# Nanobody variants against a gammaproteobacterial glutaredoxin

Target, glutaredoxin from Gammaproteobacteria: MTEDSLVLYYREGCHLCEEMAALLFRGWPHLAERLSWRDVDSDAQWRERYGLKVPVLCLNDETICEYFADIERLSARFGAPANPL

Starting nanobody, numbered sequentially along the chain: EVQLVESGGGVVQPGGSLRLSCAASGFIFSLSEMYWYRQAAGIERELIASIGIFGSTEYADSVKGRFTISRDNSENTMYLQMNSLRAEDTGLYYCVKGDLAALGLPDDDGAEHWGQGTLVTVSS

Here is the predicted structure of the unmutated complex.
């Protein structure tokens, strides 16, 4: 792996997960190519660790946002949004 | 070039069922919100169902409980299962690609795209 691990933990049918993904793509569209999607219900360790918190956005095991997008933290990590949020 | 090809329309009696399919290409299907619209003669197009990239769904009140939208990202295909069909469901059904994940991605023009439609006729 030549890049940091950027992961969005989600659950199928999760409206908050849809909202966080939409905000990420609008504000930081270049992240889409880096983003790995993990269905928390497909892995027991992910379900245990993240299942009550979805959506959870992680970079190299550091939680950036959980439940709701945090624009301030996202901006600090990835720069100002490319488009109005 | 975005292509959306609907199929599965036909003539069915009231109370019957149909399953519509939309074969998609020319964009990243798994990152796109998808929609079904319908248009009856002389009426504006009506949004009837939507499905997000993680499977979250919304329905128009007129079809709730009778229609089910679904997607299969491995086949680049969206479906509409229509049960308990009524005469007022008659119309041209369109598959529509949203613009949600289009910004900054290659091979995606960022625009909403519409299929040609598949005709559903509910008559006795």
């Amino acid at each position: 792996m030549t890049e940091d691990s950027l992961v969005l933990y989600y659950r199928e049918g999760c409206h908050l997960c849809e909202e966080m993904a939409a905000l990420l793509f609008r504000g930081w569209p270049h992240l889409a190519e880096r983003l790995s999607w993990r269905d928390v219900d497909s892995d027991a360790q992910w379900r245990e660790r993240y299942g009550l918190k979805v959506p959870v956005l992680c970079l190299n095991d550091e939680t950036i946002c959980e439940y709701f997008a945090d624009i301030e933290r996202l901006s600090a990590r990835f720069g100002a949004p490319a488009n109005p949020l | 070039e975005v292509q959306l090809v609907e199929s599965g329309g036909g003539v069915v009696q009231p109370g019957g069922s149909l399953r519509l399919s939309c074969a998609a290409s020319g964009f990243i299907f798994s990152l796109s919100e998808m929609y079904w619209y319908r248009q009856a003669a002389g009426i504006e197009r009506e949004l009837i169902a939507s499905i997000g990239i993680f499977g979250s769904t919304e329905y128009a009140d007129s079809v709730k409980g009778r229609f089910t939208i679904s997607r299969d990202n491995s086949e680049n295909t969206m479906y509409l299962q229509m049960n308990s069909l009524r005469a007022e469901d008659t119309g041209l059904y369109y598959c529509v690609k949203g613009d949600l994940a289009a910004l900054g991605l290659p091979d995606d023009d960022g625009a909403e795209h519409w299929g040609q439609g598949t005709l559903v006729t509910v008559s006795s």

All structures and outcomes here are computed predictions, and none has been checked by experiment.

## CDR2 and the edge of CDR3

The first candidate, G52->P in the binder's CDR2, is predicted to bind more weakly than the start. G52 only grazes target E18, yet with proline the nanobody cannot be placed reliably. The rigid ring may distort the adjoining loop, whose backbone hydrogen-bonds to E18. The start remains the working design.

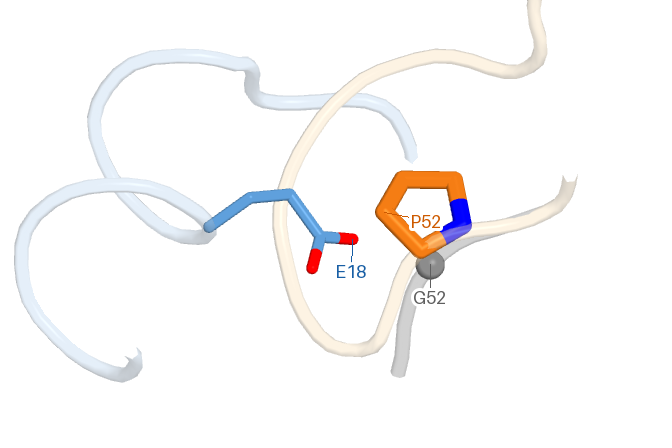
G52->P overlaid on the earlier pose near target E18, with the old side chain gray, the new one orange and target residues blue. The close-ups each come from a single predicted structure, whose polar contacts are dashed; some don't hold up in repeat predictions, and the text doesn't count them.

With L105->V in CDR3, predicted binding is essentially unchanged. The leucine has no consistent partner, whereas valine rests against target F25. That contact brings no evident benefit, and L105 stays.

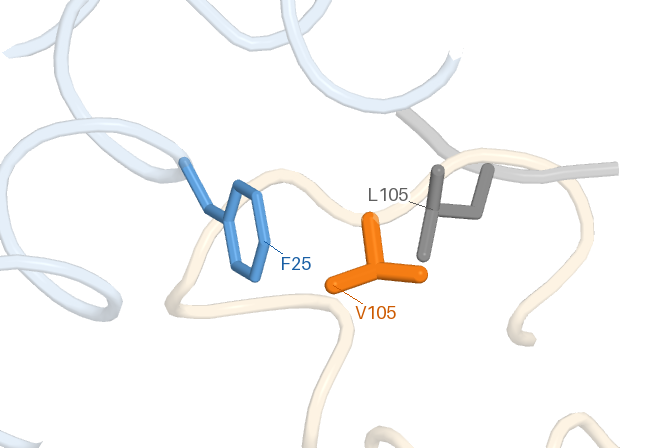
L105->V beside target F25, with the old binder overlaid on the new pose.

F54->T in CDR2 is expected to reduce affinity. The phenylalanine sits among target L8, Y10, C17, E18, A21 and W37, while its backbone hydrogen-bonds to E18 and the backbone of G13. Threonine yields no dependable model, probably because it is too small and polar for this largely hydrophobic pocket.

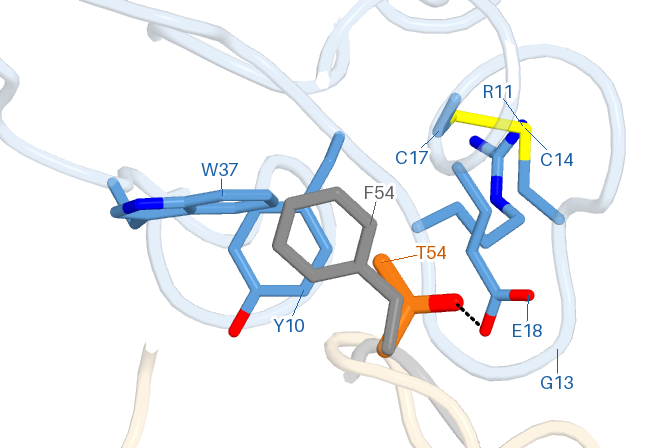
F54->T with target Y10, G13, C17, E18 and W37.

F54->Y is predicted to be damaging. The aromatic ring survives, but the binding arrangement becomes uncertain. The pocket around F54 may lack room or a polar partner for the added hydroxyl, and the working design keeps phenylalanine.

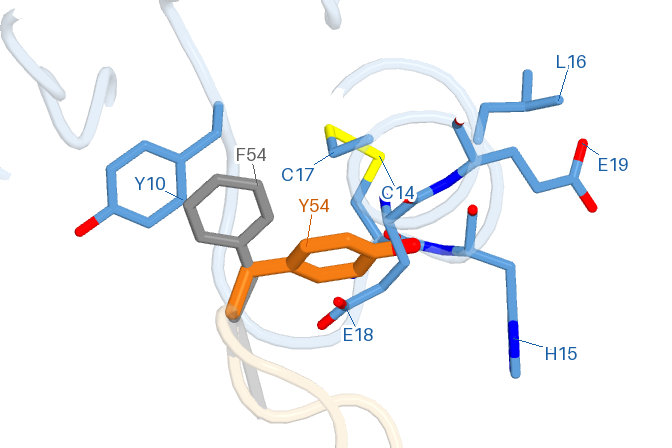
F54->Y overlaid on the earlier pose, near target Y10, H15, C17 and E18.

## CDR1 and the flank of CDR2

The next candidate combines S30->R in CDR1 with S56->Y in CDR2, and predicted binding is improved. S30 has no regular contact, while arginine just reaches target W37. Y56 gives up the serine's hydrogen bond to target H15 but still lies against G13, H15 and E18 and retains the backbone bond to E18. This candidate cannot separate the substitutions' effects, and both enter the working design.

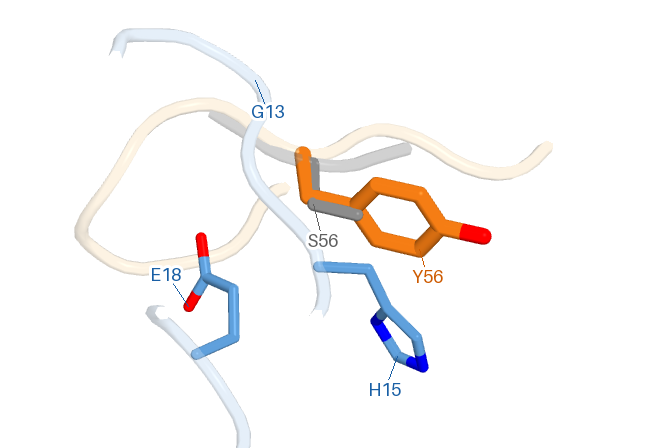
S56->Y beside target G13, H15 and E18.

L31->Y in CDR1 is expected to enhance affinity and is carried forward. Both side chains lean on target W37, and binder L100 loses a contact with target F25. An aromatic ring may fit the flat tryptophan better than branched leucine does, though the contacts alone do not explain the gain.

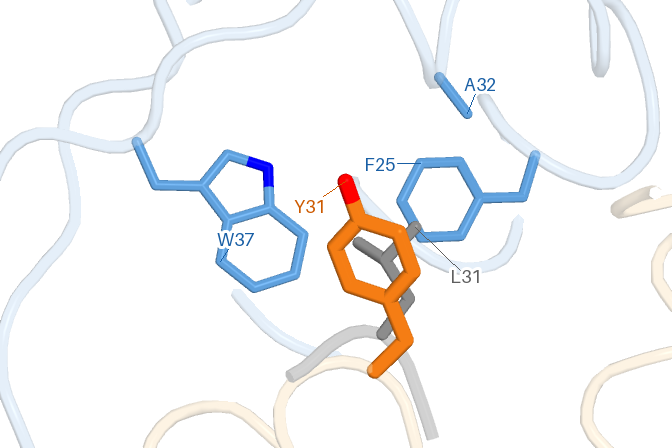
L31->Y with target F25, A32 and W37.

Pairing I28->T in CDR1 with Y56->S reduces predicted binding, so neither is kept. Position 28 has no lasting target contact as either residue. S56 still touches target E18 and bonds to it through the backbone, but loses the tyrosine's contacts with G13 and H15. That loss is the likelier cause, although an indirect effect of T28 remains possible.

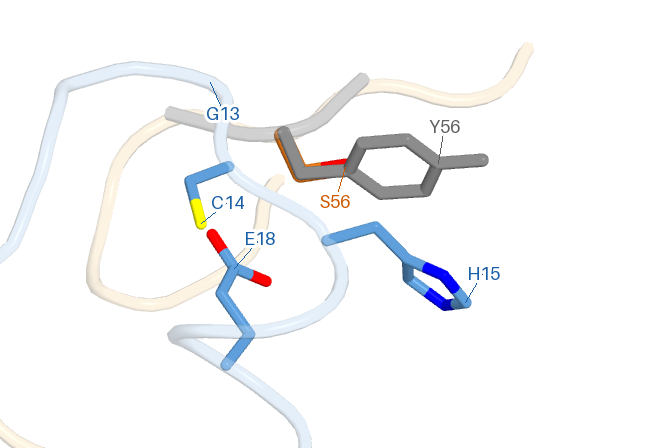
Y56->S near target G13, C14, H15 and E18.

## The CDR2 tip and the target helix

With F54->L, the nanobody is predicted to bind far more weakly. Leucine preserves the backbone bonds to target G13 and E18 and still meets Y10, C17, E18 and W37, but no longer reaches L8 or A21. Binder I53 also loses touch with target W37. Hydrophobicity alone appears insufficient when the pocket is incompletely filled.

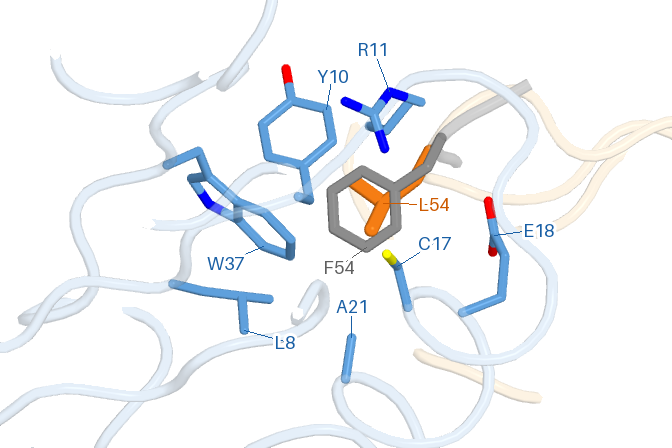
F54->L among target L8, Y10, C17, E18, A21 and W37.

F54->R together with G55->E is expected to reduce affinity greatly. In the working design, F54 fills the pocket and the G55 backbone bonds to target E18, whereas this candidate has no trustworthy placement. Burying arginine, replacing a flexible glycine or bringing another acid near E18 could each contribute.

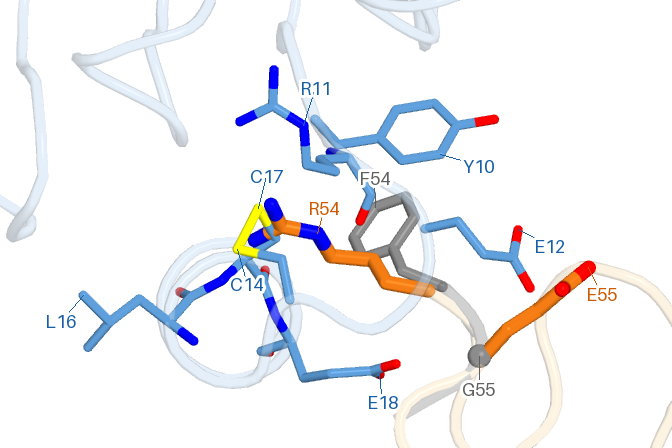
F54->R and G55->E overlaid on the earlier pose, near target Y10, R11, C17 and E18.

F54->R alone is predicted to be severely damaging. Again no reliable complex emerges, so arginine can produce a large loss without any change at position 55. Its long, charged side chain is presumably a poor match for the nonpolar surfaces around F54. The working design stays as it is.

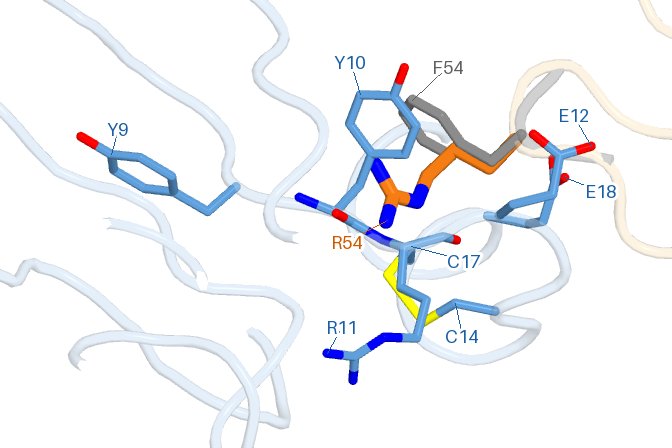
F54->R overlaid on the earlier pose, near target Y10, E12, C17 and E18.

Predicted binding is reduced by I53->Y, which is set aside. Tyrosine retains the isoleucine's backbone bond to target E18 and its contact with W37, and also presses against E18, A21, A22 and F25. However, binder E33 now lies close to the similarly charged target E18. Repulsion or crowding by the larger ring may offset the extra packing, but the cause is unclear.

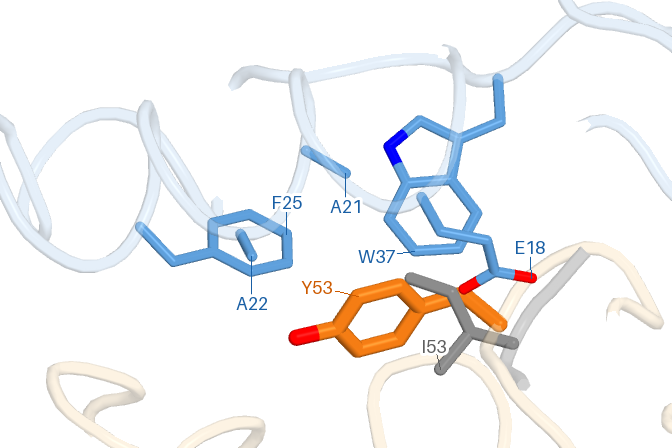
I53->Y with target E18, A21, A22, F25 and W37.

## Around the rim of the pocket

Y56->S on its own is predicted to weaken binding. In this model serine touches target G13, H15 and E18, keeps the backbone bond to E18 and even adds another hydrogen bond to it. This isolated reversal shows that the tyrosine contributes, perhaps because its broad ring covers the patch more fully. Y56 is retained.

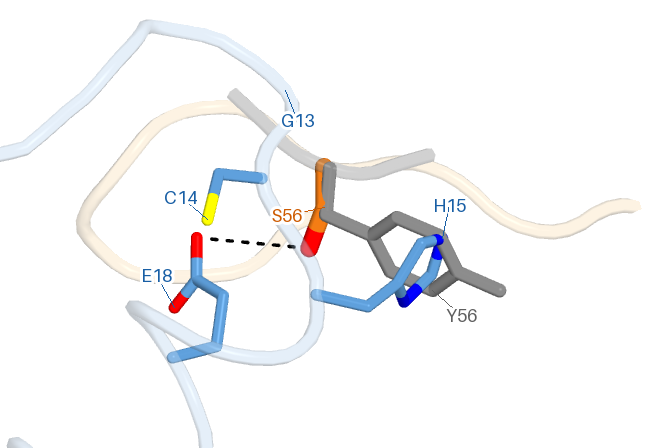
Y56->S beside target G13, H15 and E18.

When R30->F accompanies Y56->S, predicted binding is sharply reduced. F30 maintains contact with target W37 but lacks the hydrogen bond that R30 makes to target Y10 in the working design. S56 trades packing against target E18 for another hydrogen bond to it. Elsewhere, binder L100 meets target F25 and the binder A101 backbone bonds to target R26, without making up the loss. The drop exceeds that for Y56->S alone, suggesting that arginine suits position 30 better than phenylalanine. Neither substitution is kept.

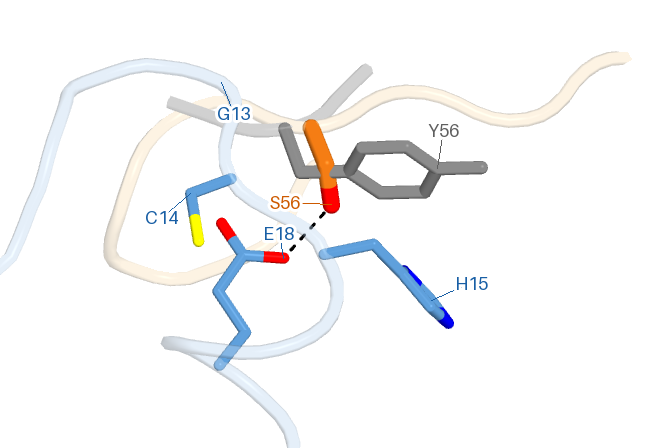
The Y56->S substitution of this pair, with target G13, C14, H15 and E18.

The candidate carrying G52->S and I53->H is predicted to bind much more weakly and is dropped. The original residues lie by target E18, with I53 bonding to it through the backbone and resting on W37, but their replacements give no dependable complex. Either substitution could disturb the loop that presents F54, and neither is tested alone.

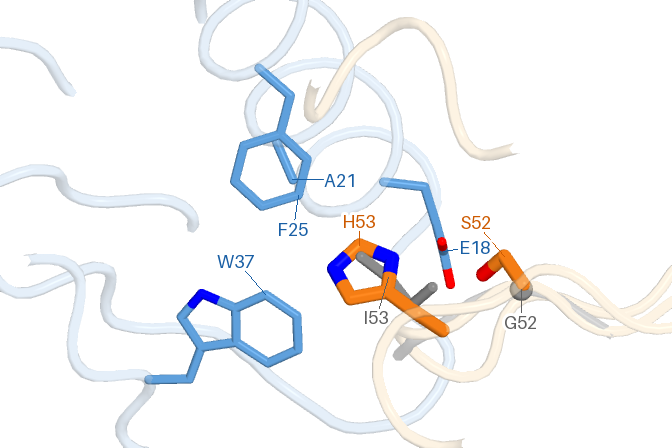
G52->S and I53->H overlaid on the earlier pose, near target E18, A21, F25 and W37.

## Along CDR3

G98->I is predicted to be advantageous and joins the working design. Neither residue makes steady contact with the target, but the backbone of binder G104 gains a hydrogen bond to target N83. Isoleucine is less flexible than glycine and may help by shaping CDR3. Binder E33 also approaches target E18 here, so that pairing of like charges does not preclude a gain.

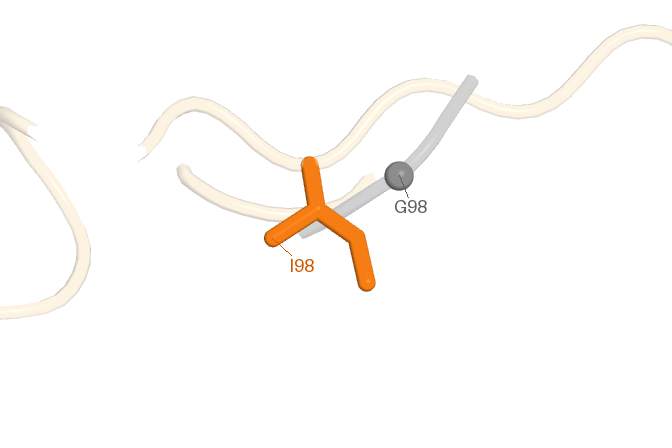
G98->I, with no target residue close enough to be drawn.

A101->L is predicted to be tolerated, with no clear change in binding. Alanine brushes target F25, P29 and A32, while leucine settles against F25. As at position 105, added packing on F25 earns little, and A101 stays.

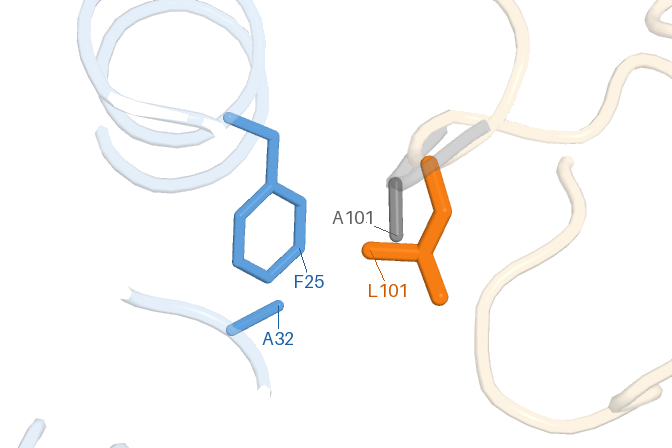
A101->L near target F25 and A32.

## The whole interface

The best design carries S30->R, L31->Y, S56->Y and G98->I, and is predicted to bind far more tightly than the start, with a confidently modelled interface.

Its sequence: EVQLVESGGGVVQPGGSLRLSCAASGFIFRYSEMYWYRQAAGIERELIASIGIFGYTEYADSVKGRFTISRDNSENTMYLQMNSLRAEDTGLYYCVKIDLAALGLPDDDGAEHWGQGTLVTVSS

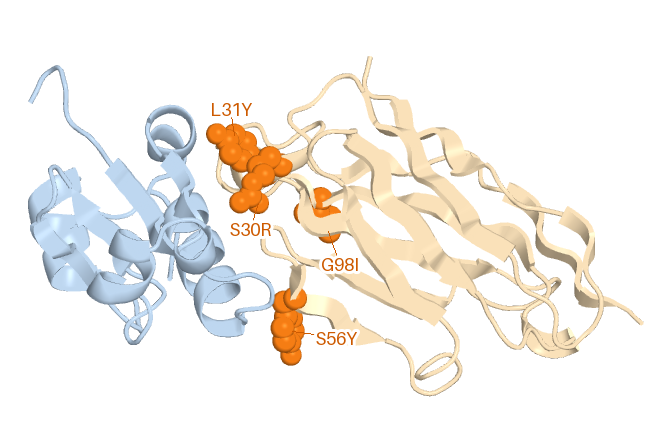
The final complex, with the target pale blue, the binder pale orange and side chains that differ from the start as orange spheres.

The predictions favor a binder centered on F54, whose ring fills the pocket formed by target L8, Y10, C17, E18, A21 and W37. Around it, the backbone of binder residues 53 to 56 hydrogen-bonds to target E18. The preferred loop keeps glycine at 52 and 55, isoleucine at 53 and tyrosine at 56, covering target G13 and H15.

In CDR1, the models favor R30 and aromatic Y31 against target W37, with Y31 also bonding to the target A32 backbone in the final complex. In CDR3 they favor isoleucine over glycine at 98, apparently as indirect support for the loop.

They argue against smaller, hydroxyl-bearing or charged replacements for F54, proline at 52, tyrosine at 53 and serine at 56. Extra contact with target F25 is not, by itself, a reason to expect tighter binding.